# Side-chain swaps in a minibinder against an Aliarcobacter TMCO4 family protein

Target, a TMCO4 family protein from Aliarcobacter: MINRDKKIYLYAHSLGTNLVKNSLLELANKNISVEKVHLFGGATSTAGTYEWKNASETVKYGIHNFYSQKDSVLKYLYKTFELGDTPIGLSPISSNCRNIKNYDVSSIVNGHFEYKENLSKILKII

Starting binder: EEEEEYVIEFSASVEIPVGSGGRRRRFRISFWVIAIVEDEDEEAVAALLRLLILFTSDDADKNVTYFKRRRR

Predicted complex (target, then binder):
């Protein structure tokens, strides 16, 4: 009955996805929910499937991850820093999380810094 | 309509090893977080924004820029 609050929508790009993931994990401990989360070109590891699952549990309508295989900045960053690790901006978050949806936007986004200018087009995919 | 939009834009210097000689190349990476809040729950928003800033890495914090946009 009561919906007095908590319509928070989050949109995070690049390293901002690390901040959002960690914040969601803390908000879950406080029983604070978020309405919907959108991740774009995230510079956060796809590893840690339990952490992604736990983060998603506080997001009412799910985490929506948009990635592009044309993101050359992420490719170089992760090739030199994280042996064998893949960022969520280049590939899907693990599919064992039902409250997480992944969208390949390679046809729209050709680079790491092209998400903000294409937000309207990208969000229509949902 | 009582929507509030919070835009937080960050800039960080990231050093990446290049070559085999221990050389490092510095790159500047911009990133952002946008929060849209449909209610007057300022306490929840303040807590979220504080957590977002708290989890910024020390090296990234040197170029962090934060601002709040007014509602439409």
């Amino acid at each position: 009955m009561i919906n007095r609050d908590k319509k928070i929508y989050l949109y995070a790009h690049s390293l901002g996805t690390n901040l959002v993931k960690n914040s969601l994990l803390e908000l879950a401990n406080k029983n604070i929910s978020v309405e919907k989360v959108h991740l774009f070109g995230g510079a956060t590891s796809t590893a840690g499937t339990y952490e992604w699952k736990n983060a998603s549990e506080t997001v009412k309508y799910g985490i929506h991850n948009f990635y592009s295989q044309k993101d050359s900045v992420l490719k170089y960053l992760y090739k030199t820093f994280e042996l064998g690790d893949t960022p969520i901006g280049l590939s899907p978050i693990s599919s064992n999380c039902r409250n997480i949806k992944n969208y390949d936007v390679s046809s729209i986004v050709n680079g790491h810094f092209e998400y903000k200018e294409n937000l309207s087009k990208i969000l229509k995919i949902i | 309509e009582e929507e509030e939009e919070y835009v937080i834009e960050f800039s960080a210097s990231v050093e990446i090893p290049v070559g085999s000689g221990g050389r490092r190349r510095r790159f500047r990476i911009s990133f952002w977080v946008i929060a849209i809040v449909e209610d007057e729950d300022e306490e929840a928003v303040a807590a979220l924004l504080r957590l977002l800033i708290l989890f910024t890495s020390d090296d990234a914090d040197k170029n962090v820029t934060y601002f709040k946009r007014r509602r439409r």

All structures here are modelled, and each outcome is judged from a predicted interface rather than measured in an experiment.

## E9R, I34T and N63T

The predicted effect of E9R, I34T and N63T is negative, so the starting design remains the running best. Originally, binder E9 forms a salt bridge with target K116, I34 lies against target Y11 and hydrogen-bonds to its backbone, and N63 has no stable contact. Arginine could repel the lysine and threonine offers less nonpolar surface, but the variant cannot be placed reliably, leaving the cause uncertain.

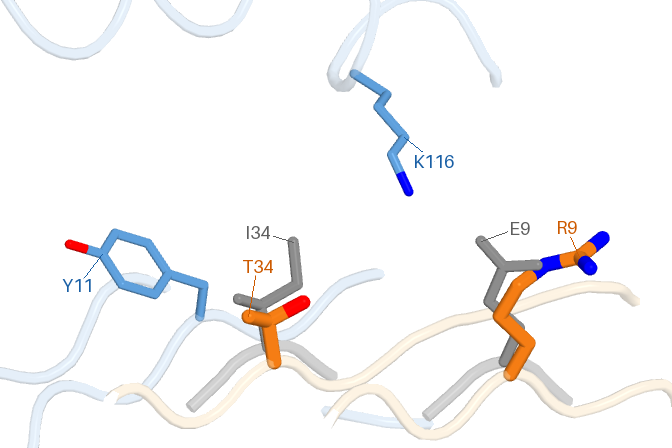
Binder swaps I34T and E9R near target Y11 and K116, with old side chains gray, new ones orange and target residues blue. In every panel, a dashed line is a polar contact in that particular model; the text goes by what most predictions agree on, which may be fewer bonds.

## I16T, E38L and F55M

Together, I16T, E38L and F55M are predicted to be advantageous, and all are carried forward. Binder T16 keeps target F81 but gives up L77 and T80, while L38 preserves the contacts with target K7 and Y9. M55 retains only target N22, losing L19, S23 and E26. Elsewhere, binder R25 reaches target F81, and binder F27 meets target V73 and takes over L77 from binder I29. This rearrangement may help, but no single swap can be credited.

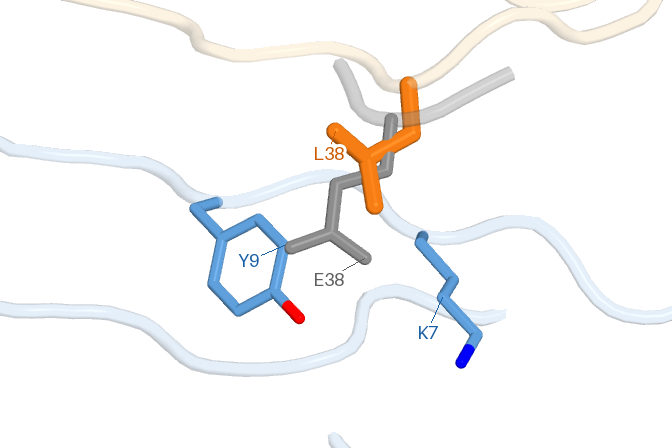
Binder swap E38L beside target K7 and Y9.

## L38E

With L38E, predicted binding is essentially unchanged, and the running best keeps leucine. Either residue in this binder loop touches target K7 and Y9 and makes a backbone hydrogen bond with K7. That bond needs no particular side chain, which probably explains the tolerance.

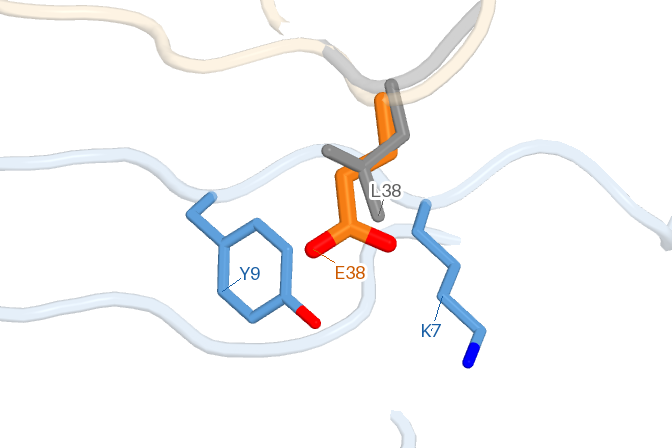
Binder swap L38E beside target K7 and Y9.

## V33I, E43D and A47G

The combination of V33I, E43D and A47G is predicted to be harmless, but offers no clear gain and is not kept. On the binder's second strand, V33 touches target G16, and the larger isoleucine also reaches A12 and L19. In the binder's helix, position 43 stays out of contact and G47 loses a faint touch with target I32. Position 33 seems to have room for a slightly larger nonpolar residue.

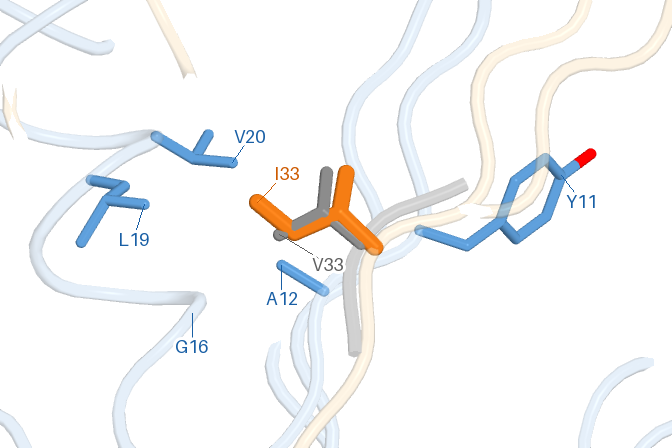
Binder swap V33I among target Y11, A12, G16, L19 and V20.

## W32F

W32F is predicted to be severely damaging and is discarded. Binder W32, on the second strand, nestles among target Y11, A12, H13, F40, K116 and L119, hydrogen-bonding to H13 both through the backbone and through a further link. Phenylalanine is smaller and lacks the indole NH, so it probably cannot fill this role, though the variant yields no trustworthy pose to inspect.

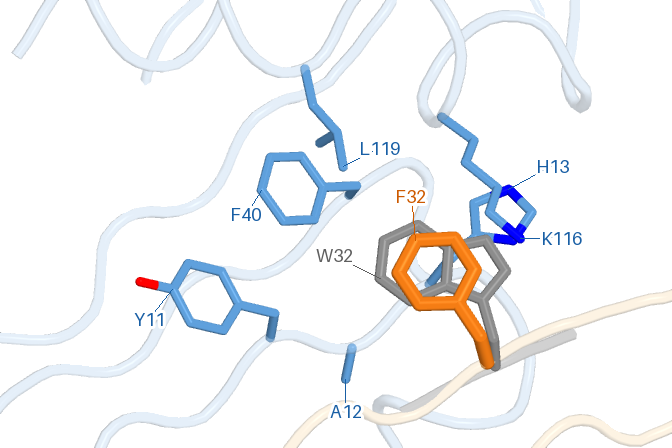
Binder swap W32F with target Y11, A12, H13, F40, K116 and L119.

## M55F

M55F improves predicted binding and joins the running best. Where binder M55 touches only target N22, the restored phenylalanine also covers L19 and S23. A broad, rigid ring plausibly fits this target helix better than a flexible methionine. Binder F31 also gains target L19, and the salt bridge from binder E9 to target K116 disappears, suggesting that it is dispensable.

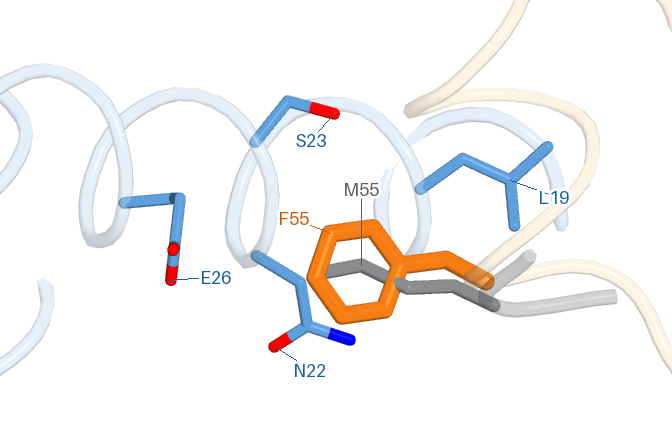
Binder swap M55F against target L19, N22, S23 and E26.

## I36L

The swap I36L is predicted to be harmful, so isoleucine stays. Binder position 36 keeps its backbone hydrogen bond with target Y9, but its packing shifts from target Y11 to Y9. Isoleucine branches close to the backbone and generally favors strands more than leucine does, which may matter where binder and target strands pair. The return of binder E9's salt bridge does not compensate.

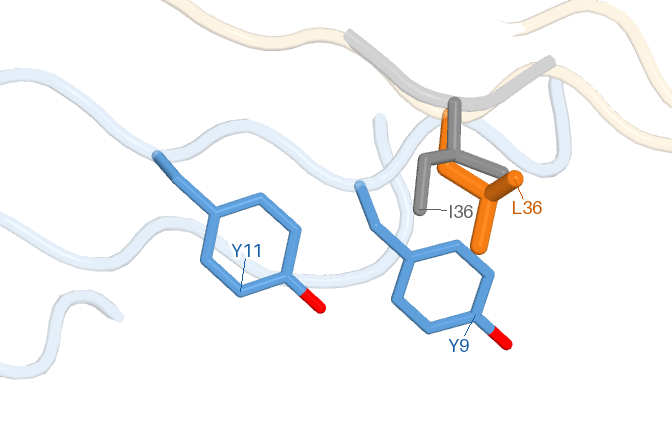
Binder swap I36L beside target Y9 and Y11.

## V14I, T16W and F31Q

Predicted binding is sharply reduced by V14I, T16W and F31Q, and none is retained. Beforehand, binder V14 only grazes target L15, and T16 grazes target L77 and F81, whereas F31 lies across target S14, L15, G16 and L19. Polar glutamine may suit that largely nonpolar patch poorly, and tryptophan may crowd position 16. With no dependable pose for the variant, both ideas remain conjecture.

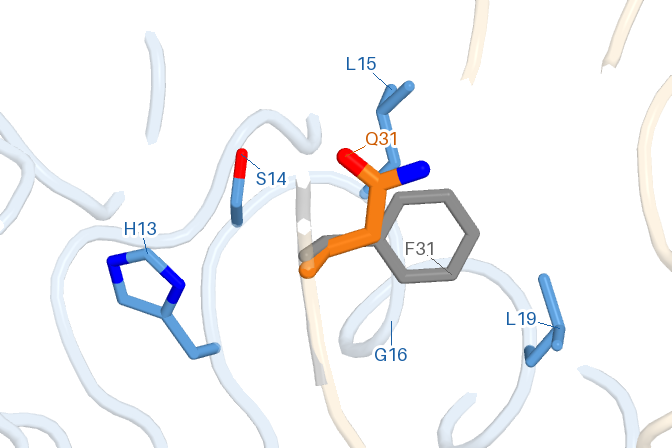
Binder swap F31Q near target H13, S14, L15, G16 and L19.

## V14D, V33E and F55L

V14D, V33E and F55L have a strongly negative predicted effect and are dropped. In the running best, binder V14 brushes target L15, V33 sits against target A12 and G16, and F55 covers target L19, N22 and S23. The swaps bring charges to nonpolar surfaces, where shedding water is costly, and remove an aromatic ring. Any of these could contribute, and the variant's placement is too uncertain to say which.

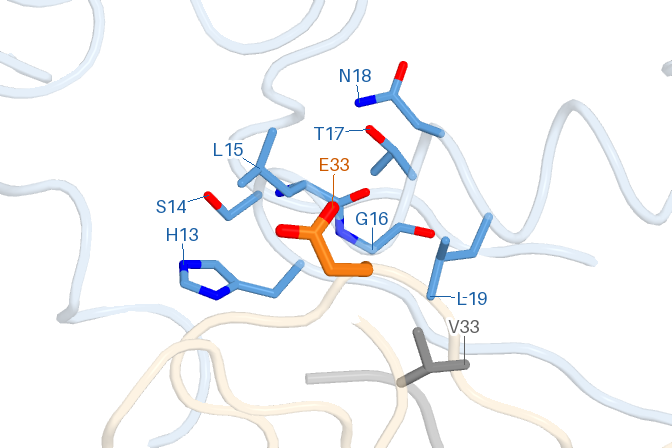
Binder swap V33E, with the variant laid onto the earlier design's pose, near target H13, S14, L15, G16, T17, N18 and L19.

## W32F

Made in the running best that now carries F55, W32F is predicted to be very harmful and is rejected. Here the model shows what is lost. Binder F32 keeps the backbone bond to target H13 and still touches H13 and K116, but releases Y11, A12, F40 and L119, along with the additional hydrogen bond. An aromatic ring alone is apparently insufficient at this site.

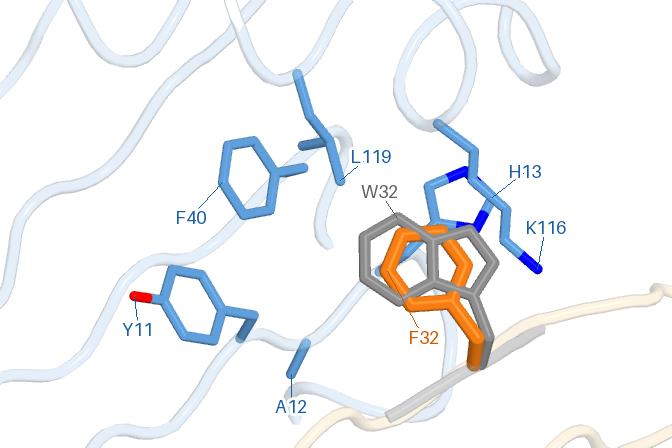
Binder swap W32F among target Y11, A12, H13, F40, K116 and L119.

## F31L

With F31L, predicted binding is greatly reduced, and the running best keeps phenylalanine. Binder L31 still meets target L15 and G16 but no longer reaches S14 or L19. Since leucine is also hydrophobic, shape is the likely issue: a flat ring can spread over the surface that target G16, having no side chain, leaves open.

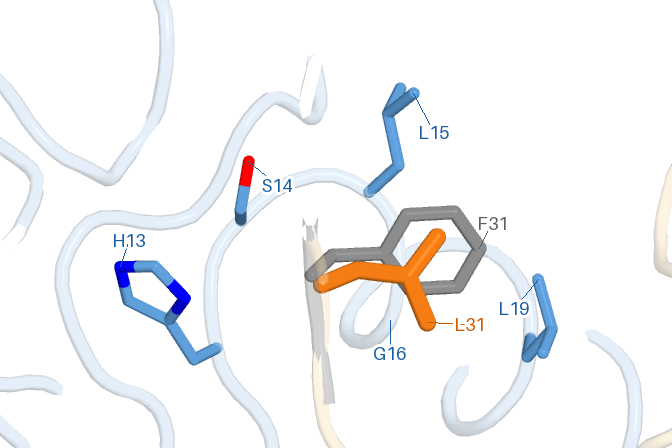
Binder swap F31L near target H13, S14, L15, G16 and L19.

## F27Y, I34K and I36L

The variant with F27Y, I34K and I36L is predicted to be highly damaging and is set aside. Binder F27 touches target V73, Y76 and F81, while the more polar tyrosine holds no lasting contact. Binder K34 preserves the backbone bond and packing with target Y11, and L36 again shifts from target Y11 to Y9. I36L is unfavorable by itself, but the shares of the other swaps are unresolved.

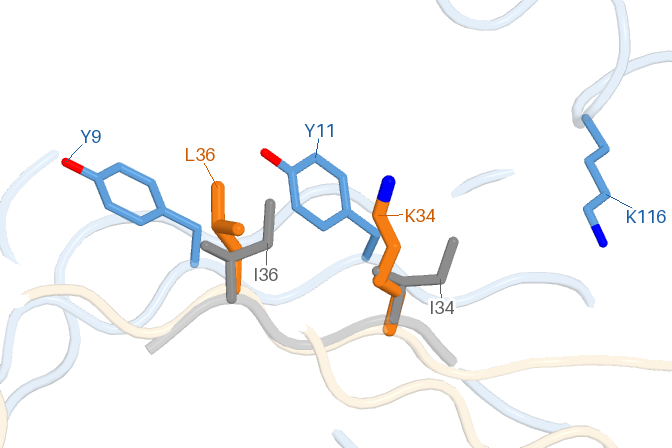
Binder swaps I36L and I34K near target Y9, Y11 and K116.

## L38E, D39N and A47L

L38E, D39N and A47L are predicted to be helpful, and this variant becomes the running best. Binder E38 keeps the same contacts with target K7 and Y9, and N39, like the aspartate before it, only skims K7. In the binder's helix, L47 reaches target L27, where alanine had no stable contact. This leucine pairing is a plausible source of the gain, although A47L is never tested alone.

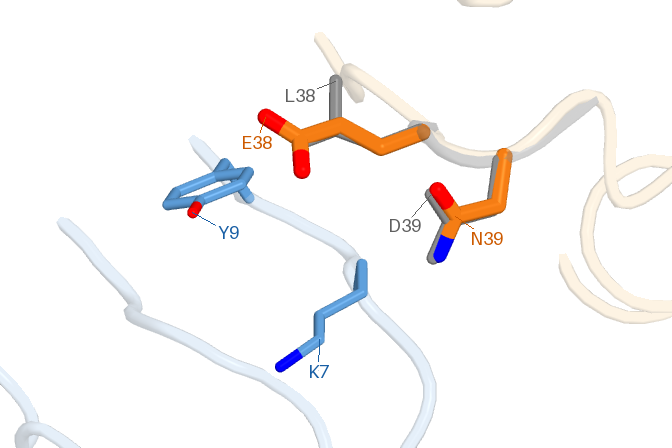
Binder swaps L38E and D39N beside target K7 and Y9.

## F10Y, W32F and A44D

The predicted effect is negative for F10Y, W32F and A44D, so the running best stands. Binder Y10 maintains the contact with target L19, but F32 again loses target Y11, A12, F40 and L119. Binder A44 rests against target I8, whereas the charged D44 only brushes target K6 and I32. The contacts do not explain why this setback is milder than that of W32F alone.

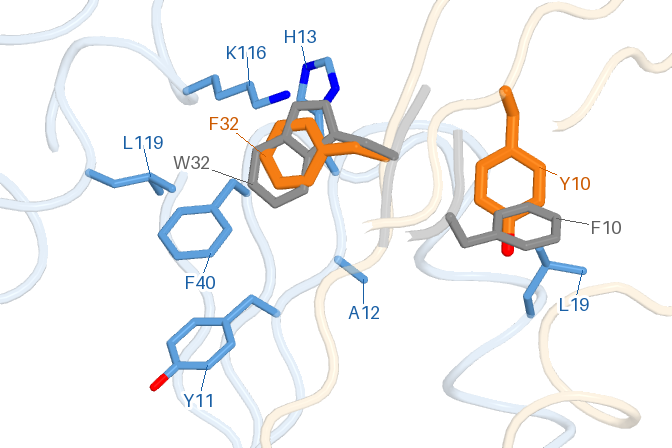
Binder swaps W32F and F10Y with target Y11, A12, H13, L19, F40, K116 and L119.

## R24K, W32F and I53L

R24K, W32F and I53L lower predicted binding steeply and are not carried forward. Binder positions 24 and 53 make no consistent target contact before or after these conservative swaps. F32 holds only target H13 and K116, and neighboring binder F31 loses target L19. The pattern resembles W32F alone, making that swap the likeliest cause.

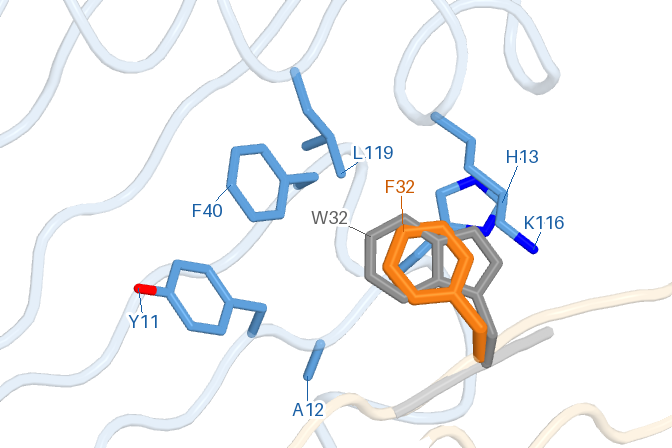
Binder swap W32F surrounded by target Y11, A12, H13, F40, K116 and L119.

## E4Y, F27I and W32F

Combining E4Y, F27I and W32F is predicted to be very damaging, and the running best is unchanged. Binder position 4 stays off the interface, while I27 keeps target Y76 and trades V73 for L77. F32 is once more confined to target H13 and K116. The missing tryptophan could account for the result, so little can be concluded about F27I.

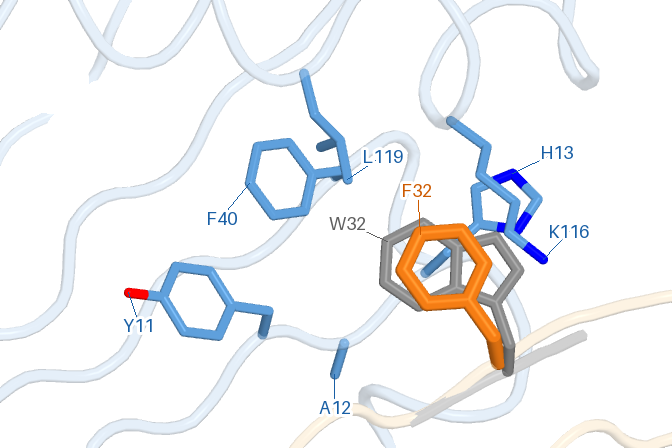
Binder swap W32F near target Y11, A12, H13, F40, K116 and L119.

## V18G, A35G and N39R

Predicted binding is reduced with V18G, A35G and N39R, which are not adopted. Binder G18 loses most of valine's contact with target F81, and G35, like alanine, lightly touches target Y9 and L10. Binder R39 makes fuller contact with target K7 but brings like charges together. Glycines may also loosen the binder's strands, and these effects cannot be separated.

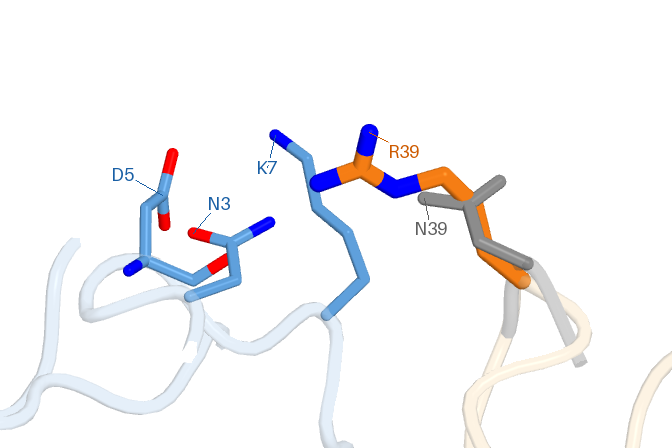
Binder swap N39R near target N3, D5 and K7.

## What this target wants from a binder

The best design overall comes from the variant with L38E, D39N and A47L: EEEEEYVIEFSASVETPVGSGGRRRRFRISFWVIAIVENEDEEAVALLLRLLILFTSDDADKNVTYFKRRRR

It differs from the start by I16T, D39N and A47L. Its predicted binding is much improved, and its interface is modelled with confidence.

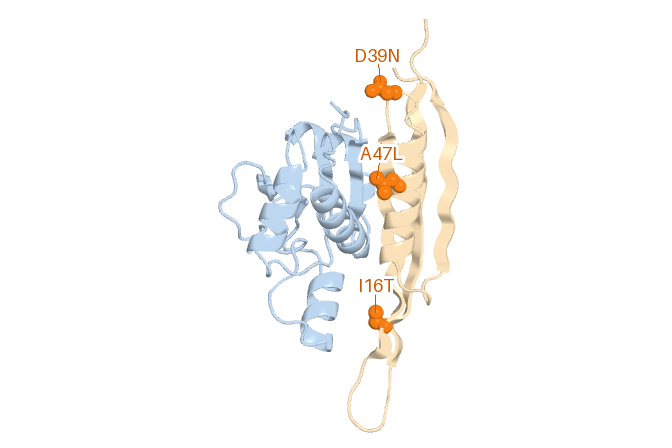
The final complex, with the target pale blue, the binder pale orange and side chains that differ from the start as orange spheres.

The predictions favor a binder strand that pairs with the target's, through backbone hydrogen bonds from binder positions 32, 34, 36 and 38 to target H13, Y11, Y9 and K7. The clearest side-chain preferences are tryptophan at binder position 32, reaching target F40 and L119, and phenylalanine at 31, covering target S14 to G16 and L19. Isoleucine is preferred to leucine at 36. Position 33 appears to accept valine or isoleucine, and 38 takes glutamate or leucine.

Around this strand, the models favor nonpolar coverage of the target's helices. Phenylalanine outperforms methionine at binder position 55, against target L19, N22 and S23. With less direct support, binder L47 and L51 suit target L27, and binder V18, F27 and I29 suit the patch formed by target V73, Y76, L77 and F81.

The predictions argue most firmly against shrinking binder F31 or W32, and a salt bridge to target K116 does not make up for it. More tentatively, since these swaps come only in combinations, they discourage polar or charged residues at binder positions 14, 33, 34 and 44, and glycine within the binder's strands.